# Fitting an antibody to a thioredoxin family protein

The site on this thioredoxin family protein from Pseudomonadota posed a mixed chemical problem. Aromatic and aliphatic side chains lay among charged residues and exposed loop backbone, so a binder had to cover greasy surface without stranding the polar groups beside it.

Target sequence: MLCFNSLAESDFHHELAASTGPVLVMFGAPGCGTCRKVEKLLPQAVAGLVTGLYKVDVQQSMGLARAYEVFHLPALFLFVDGRYHAAIESEVTAVKMQQALEQALAAPPQDEP

Starting antibody Fv: VH: EVQLQQSGAELVKPGASVKLSCTASGFPITEVFLHWVKQRPEKGLEWIGRILPALGRTKYDPKFQDKATITADTSSNTAYLQLSSLTSEDTAVYYCAGYGLTFKVYWGQGTTLTVSS VL: DIQMTQSPASLSASVGETVTITCRASGNIAYRLAWYQQKQGKSPQLLVYNADELADGVPSRFSGSGSGTQYSLKINSLQPEDFGSYYCQHTGLNLSTFGGGTKLEIK

The two are predicted to dock like this:
């Protein structure tokens, strides 16, 4: 079962550079109801599709939120082999996440924000 | 007191350019995404684009790509909307809106632009 | 580009009634939808974000719902201060689009 690993400004780049395969990074905040729903649903929805899950608390890591141009919470970003690949905008169900991740992985990496 | 204060009404002739301003007080403009919205009665609200003042990065609706230029000056805590090659279709109220990450949204009071010969 | 179709364009109702306003997106917007109220001569005010999250200070008689391409704003037990215009907004990562609006008038 996938579990979220917390990242902050101090370890974000180091931890992601060490990751392999497709991983998802969620930017969220404690006071965000949708963030809590997504955090609860995402591990099951992407089981077998990604090798890791990470979360960033934007209130504790404002510089990261700015760097990734995080507009609304939650925001989901796909990294592949430690490199930014795509922003993911999908409902958090197994079918929808599979479709979104397959489409993103079939396309070339987007420019990092 | 937190607010966005917009510049006053403008009356301009077709073909001219205009630069509208939106100044934040009570918070740094770098804490929000700053959006511009056009409103004509028949068309409702139209999103023009936005800037992230902390990084100076912009996004525009394709309809406004060649019409609008959004800038920000963090030292004066002010964002700007420049509209070029004005026509009667540009007559509208223009709002600025600041979107914070915690879903706080601050709206300016609106600036009326009238393009008339 | 996502198009937002809002309905009805206008609606008449009495104080105490319950009304529902709808927005349909031309493609899946994955809950990234906000609702605004705009009273005559005033700026818009946020009511709901992320489809169903009530903004601070907004009365609980307002509620949002929906997923995929279809979203609704429900106003229970209308009060005199609820009359005005309502807009949905797709709050996408790169682009944003408003619906055409709904004018809610007193019957």
């Amino acid at each position: 079962m996938l579990c979220f690993n917390s990242l902050a400004e101090s370890d974000f780049h180091h931890e992601l550079a060490a990751s392999t395969g497709p991983v998802l990074v969620m930017f969220g905040a404690p006071g965000c109801g949708t963030c809590r729903k997504v955090e609860k649903l995402l591990p099951q929805a992407v089981a077998g599709l990604v090798t890791g899950l990470y979360k960033v608390d934007v209130q504790q890591s404002m510089g990261l939120a700015r760097a990734y141009e995080v507009f609304h919470l939650p925001a989901l970003f796909l990294f592949v082999d430690g490199r930014y690949h795509a922003a993911i905008e999908s409902e958090v169900t197994a079918v929808k996440m599979q479709q979104a991740l397959e489409q993103a992985l079939a396309a070339p990496p987007q420019d990092e924000p | 007191e937190v607010q966005l204060q917009q510049s006053g009404a403008e009356l301009v002739k077709p073909g001219a350019s205009v630069k509208l301003s939106c100044t934040a007080s009570g918070f740094p403009i770098t804490e929000v995404f700053l959006h511009w919205v056009k409103q004509r009665p028949e068309k409702g609200l139209e999103w023009i684009g936005r800037i992230l003042p902390a990084l100076g990065r912009t996004k525009y609706d394709p309809k406004f790509q060649d019409k609008a230029t959004i800038t920000a000056d963090t030292s004066s805590n002010t964002a700007y909307l420049q509209l070029s090659s004005l026509t009667s279709e540009d007559t509208a109220v223009y709002y600025c809106a600041g979107y914070g990450l915690t879903f706080k949204v601050y709206w300016g009071q609106g600036t009326t632009l009238t393009v008339s010969s | 580009d996502i198009q937002m179709t809002q309905s009805p364009a206008s609606l008449s109702a009495s104080v105490g009634e319950t009304v529902t306003i709808t927005c349909r997106a031309s493609g899946n917007i994955a809950y990234r939808l906000a609702w605004y109220q705009q009273k005559q001569g005033k700026s818009p005010q946020l009511l709901v974000y992320n489809a169903d999250e009530l903004a601070d200070g907004v009365p609980s008689r307002f509620s949002g719902s929906g997923s995929g391409t279809q979203y609704s704003l429900k106003i229970n037990s209308l009060q005199p201060e609820d009359f005005g215009s309502y807009y949905c907004q797709h709050t996408g990562l790169n682009l944003s689009t408003f619906g055409g609006g709904t004018k809610l008038e007193i019957k």

All structures and binding changes described here were computed, and none was checked by experiment. H: and L: mark the antibody's heavy and light chains, while unprefixed residues belong to the target. Numbering runs sequentially along each chain. The starting Fv served as the first lead.

## 1. L:Asn50Tyr

Given L:Asn50Tyr, the design was expected to fall short of the current lead in binding. In CDR-L2, the asparagine had hydrogen-bonded to Thr34 and the Leu73 backbone. Tyrosine lay against both residues and Pro74 but made neither bond, suggesting that added surface did not repay the lost polar pairing.

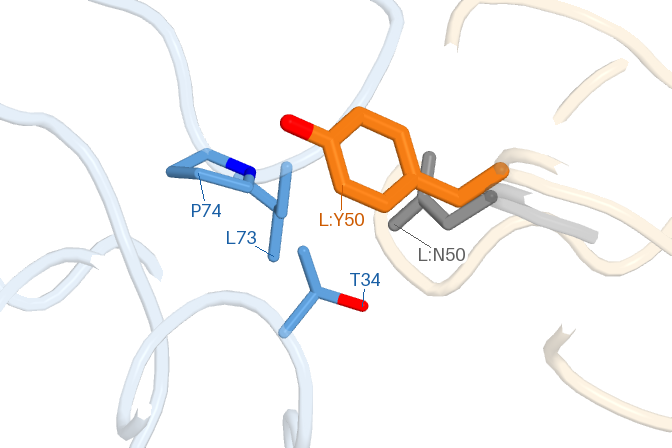
L:Asn50Tyr near Thr34, Leu73 and Pro74, with the old side chain gray, the new one orange and target residues blue. These views use one predicted model apiece and draw its polar contacts as dashes; some don't hold up in repeat predictions, and the text doesn't count them.

## 2. H:Thr102Tyr

With H:Thr102Tyr, the modelled antibody appeared to bind about as tightly as the current lead. This CDR-H3 threonine had only grazed Gln59. Tyrosine reached Ala29, Gly31 and Gln59 and bonded to the Gly31 backbone. The extra contacts brought no evident benefit, and the swap was dropped.

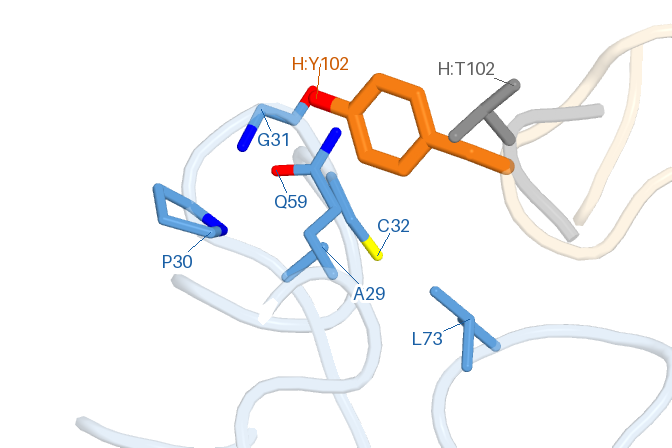
H:Thr102Tyr beside Ala29, Gly31 and Gln59.

## 3. L:Asn50Ser

For L:Asn50Ser, the prediction was much weaker binding than the current lead's. No reliable bound structure emerged, so the new contacts could not be read. Serine may be too short to bridge Thr34 and the Leu73 backbone; like the tyrosine result, this pointed to a need for asparagine's particular geometry.

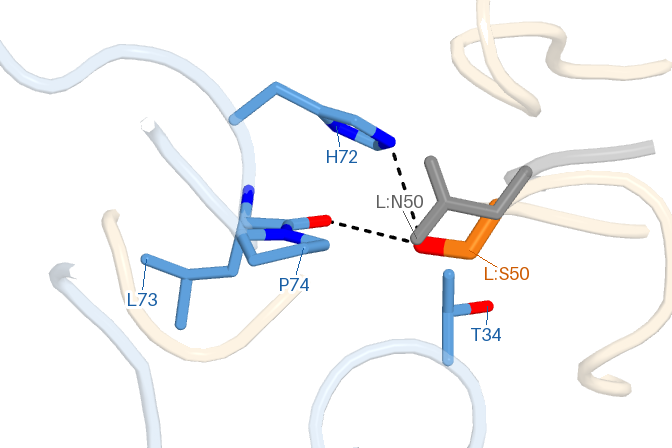
L:Asn50Ser with Thr34, His72, Leu73 and Pro74.

## 4. H:Leu52Asn + L:Leu93Tyr

Predicted affinity rose with H:Leu52Asn + L:Leu93Tyr. In CDR-H2, leucine had merely rested against Glu69, whereas asparagine hydrogen-bonded to it and to the Arg66 backbone. In CDR-L3, tyrosine kept the main-chain bond to Glu89, added contact with Phe77 and Ala87, and bonded to the Tyr68 backbone. Each swap plausibly suited its surroundings better, though neither could be credited alone. Both entered the lead.

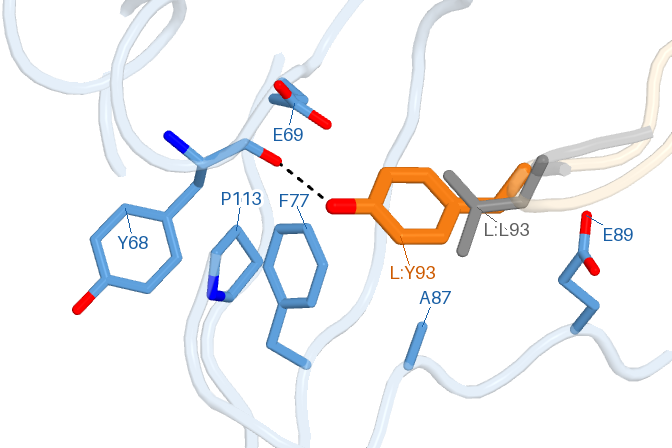
L:Leu93Tyr among Tyr68, Phe77, Ala87 and Glu89.

## 5. H:Leu101Pro + H:Phe103Asn

The computed verdict on H:Leu101Pro + H:Phe103Asn was a probable gain in affinity. Leucine had touched Ala65; proline met Val58 and Met62 as well, and may have stiffened CDR-H3. Phenylalanine had leaned on His72 and Leu73, while asparagine stayed against Leu73 and hydrogen-bonded to its backbone, a natural partner for an amide. The pair was carried forward together.

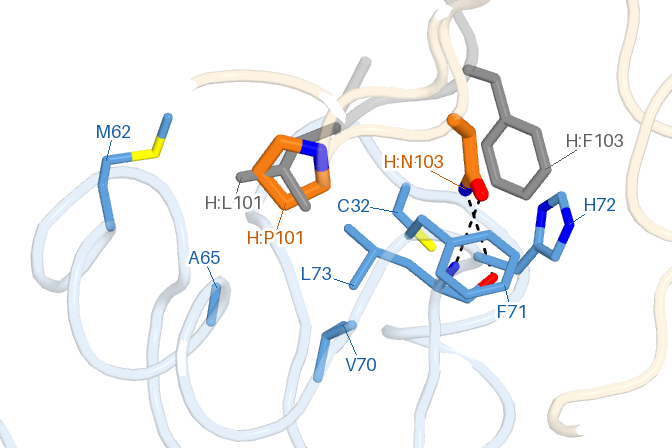
H:Leu101Pro + H:Phe103Asn near Met62, Ala65, His72 and Leu73.

## 6. H:His35Phe

H:His35Phe weakened predicted binding. The CDR-H1 histidine had sat against Phe71, but phenylalanine found no lasting target contact. H:Phe33 also lost Arg66, and H:Arg57 its bond to the Ala67 backbone. The larger, nonpolar ring may have unsettled its neighbours, and the lead kept histidine.

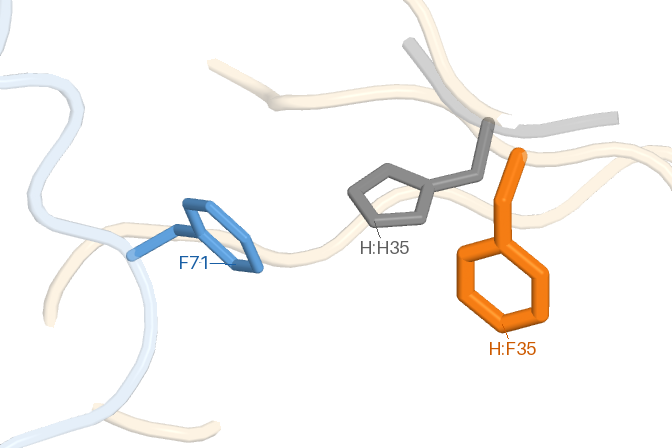
H:His35Phe and target Phe71.

## 7. L:Asp52Pro + L:Tyr93Phe

Given L:Asp52Pro + L:Tyr93Phe, the design was expected to bind less well than the current lead. Proline gave up aspartate's salt bridge to Lys37, although L:Glu53 picked up that lysine. Phenylalanine retained Phe77 and Ala87 but lost Glu69 and, lacking a hydroxyl, the bond to the Tyr68 backbone. Either swap could have been responsible, and neither was kept.

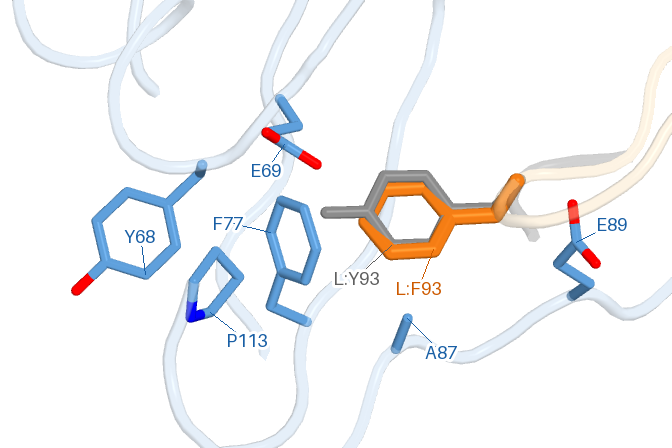
L:Tyr93Phe among Tyr68, Glu69, Phe77 and Ala87.

## 8. H:Asn52Tyr + L:Tyr31Arg

With H:Asn52Tyr + L:Tyr31Arg, binding appeared far weaker in the prediction. The complex could not be modelled with confidence. The swaps removed an amide bonded to Glu69 and the Arg66 backbone, and a CDR-L1 ring lying on Thr34 and Pro74. Crowding at the first site or misplaced charge at the second were possible, untested explanations.

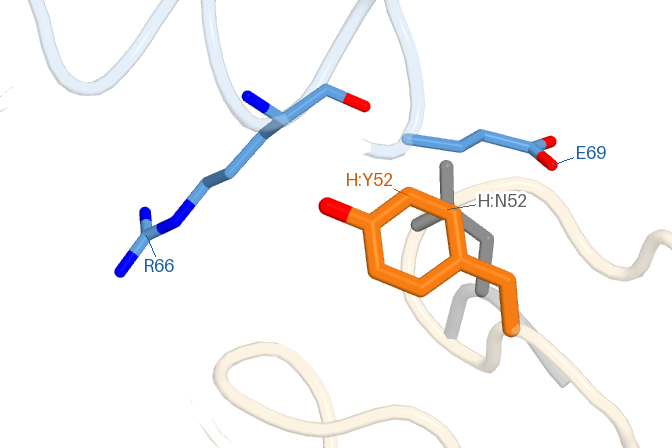
H:Asn52Tyr with Arg66 and Glu69.

## 9. L:Thr91Tyr + L:Tyr93Lys

The prediction for L:Thr91Tyr + L:Tyr93Lys was weaker binding than the current lead's. Tyrosine at L:91 touched His72, just as threonine had. Lysine at L:93 kept Ala87 and the main-chain bond to Glu89 but lost Tyr68, Glu69 and Phe77. A flexible charged chain was probably a poor substitute for the ring, though bulk at L:91 may also have hurt.

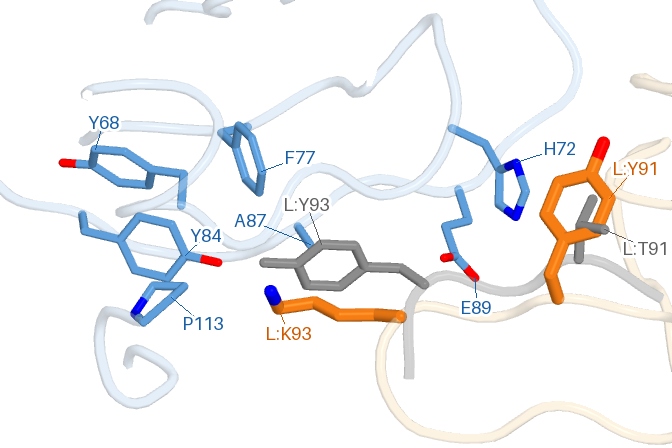
L:Thr91Tyr + L:Tyr93Lys near Tyr68, His72, Phe77 and Glu89.

## 10. H:Phe33Tyr + L:Arg32Tyr

Computed affinity fell sharply with H:Phe33Tyr + L:Arg32Tyr. Tyrosine at H:33 gained bonds to the Arg66 and Glu69 backbone but left Val70, and H:Asn52 lost its bond to Glu69. Tyrosine at L:32 reached His72 and the Pro74 backbone but forfeited arginine's salt bridge to Glu89. The new bonds seemingly could not offset disruption at both glutamates, although the contacts did not fully explain so large a drop.

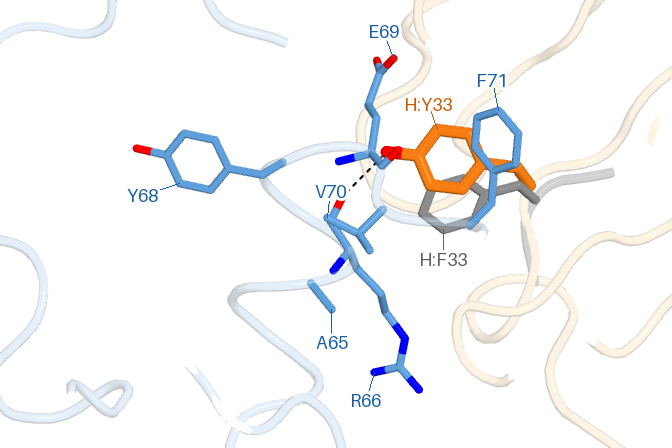
H:Phe33Tyr beside Arg66, Glu69, Val70 and Phe71.

## 11. H:Glu31Asp + L:Tyr93Asn

H:Glu31Asp + L:Tyr93Asn was predicted to bring a loss in affinity. Aspartate formed a salt bridge with Arg66, which glutamate had scarcely reached. Asparagine added a bond to Glu89 but abandoned Tyr68, Glu69, Phe77 and Ala87. Losing the tyrosine was the likelier cause, though the paired swaps left this uncertain. The lead stood.

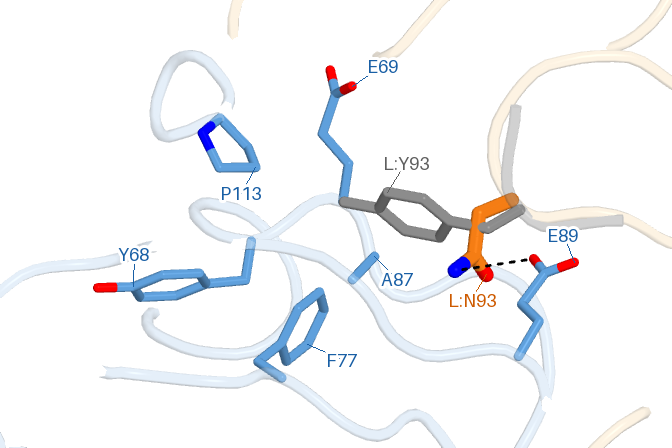
L:Tyr93Asn among Tyr68, Phe77, Ala87 and Glu89.

## 12. L:Thr91Ile

L:Thr91Ile strengthened predicted binding. Threonine had contacted only His72, while isoleucine spanned Phe71 too. H:Asn103 gained a bond to His72, though L:Asn28 lost one to Glu91. Isoleucine keeps threonine's branched shape while offering more hydrocarbon, which probably suited these rings. The swap joined the lead.

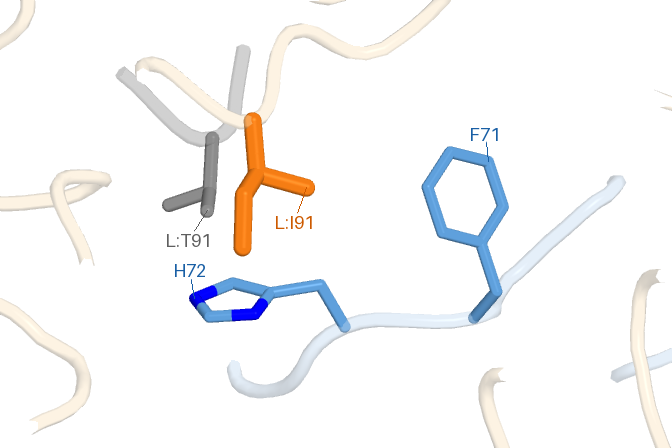
L:Thr91Ile beside Phe71 and His72.

## 13. H:Pro101Ala

Given H:Pro101Ala, the design was expected to roughly equal the current lead. Proline had been resting on Val58; alanine only brushed Val58 and Leu73, and H:Asn103 lost its His72 bond. The proline ring therefore seemed dispensable in this setting, but with nothing gained it stayed.

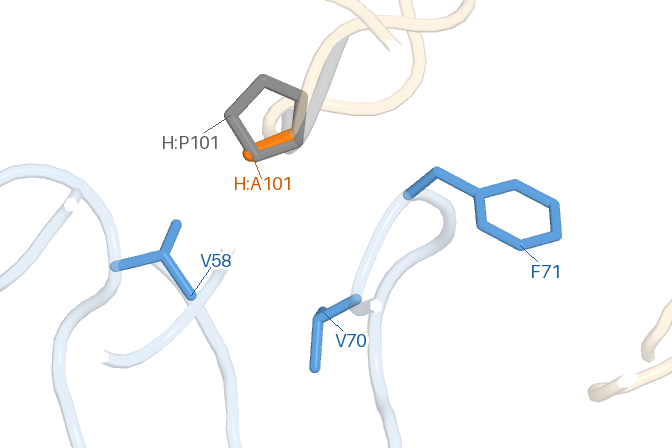
H:Pro101Ala near Val58, Val70 and Phe71.

## 14. L:Asp52Glu

With L:Asp52Glu, the modelled antibody appeared to hold the target just as tightly. Both acids formed a salt bridge with Lys37, whose flexible side chain presumably accommodated the extra methylene. Aspartate remained in the lead.

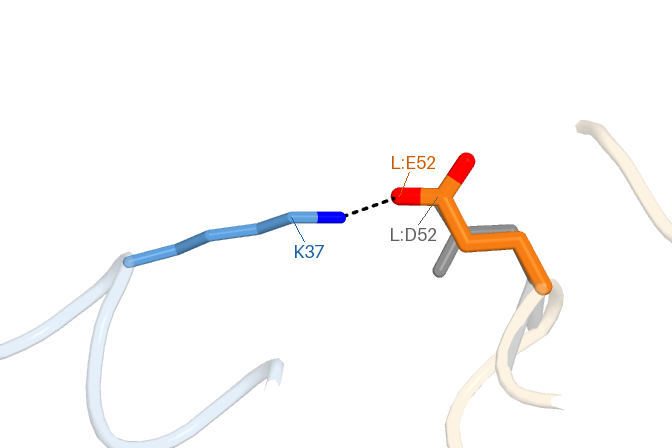
L:Asp52Glu and target Lys37.

## 15. H:Leu55Phe

For H:Leu55Phe, predicted binding was essentially unchanged. This CDR-H2 leucine had hardly met Arg66 and Ala67, and phenylalanine settled against both. Meanwhile H:Arg57 lost its bond to the Pro113 backbone and H:Pro101 left Val58, perhaps cancelling any gain. The swap was not adopted.

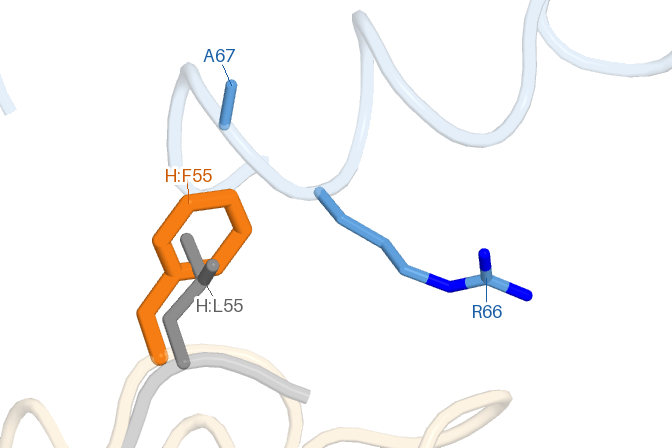
H:Leu55Phe beside Arg66 and Ala67.

## The resulting antibody

The best was design 12, carrying H:Leu52Asn + H:Leu101Pro + H:Phe103Asn + L:Thr91Ile + L:Leu93Tyr. It was predicted to bind far better than the starting Fv, with a confidently modelled interface.

Final sequences: VH: EVQLQQSGAELVKPGASVKLSCTASGFPITEVFLHWVKQRPEKGLEWIGRINPALGRTKYDPKFQDKATITADTSSNTAYLQLSSLTSEDTAVYYCAGYGPTNKVYWGQGTTLTVSS VL: DIQMTQSPASLSASVGETVTITCRASGNIAYRLAWYQQKQGKSPQLLVYNADELADGVPSRFSGSGSGTQYSLKINSLQPEDFGSYYCQHIGYNLSTFGGGTKLEIK

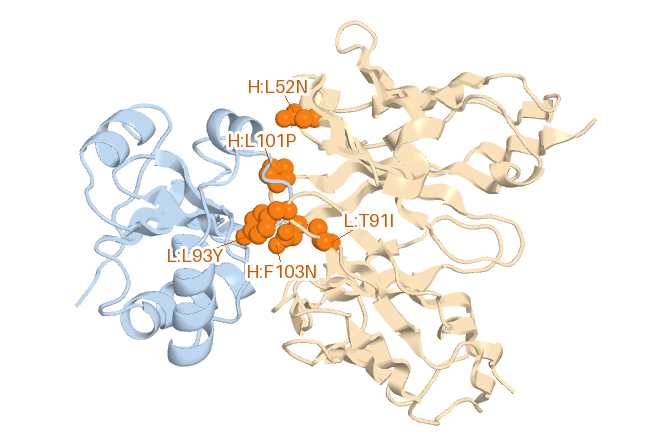
The whole final complex, with the target pale blue, the binder pale orange and side chains that differ from the start as orange spheres.

## What this target wants

The predictions favored close coverage of the loop from Glu69 to Pro74. Phe71 was met by H:Phe33, H:His35, H:Tyr99 and the branched hydrocarbon of L:Ile91. Exposed backbone was matched by compact amides: L:Asn50 and H:Asn103 at Leu73, and H:Asn52 at Arg66. Opposite charges paired H:Arg50 and H:Arg57 with Glu69, L:Arg32 with Glu89, and either acid at L:52 with Lys37.

Tyrosine was favored at L:93, against Phe77 and Ala87. That evidence came entirely from paired swaps, and its hydrogen-bond partners shifted to the Leu76 and Ile88 backbone in the final model.

The predictions argued most directly against tyrosine or serine at L:50 and phenylalanine at H:35. Paired swaps also cautioned against replacing H:Phe33, H:Asn52, L:Tyr31 or L:Arg32, or removing the acid at L:52. Larger rings at H:55 and H:102 added contact without predicted benefit, so the side chains to seek are those whose size and polarity match the target groups they face.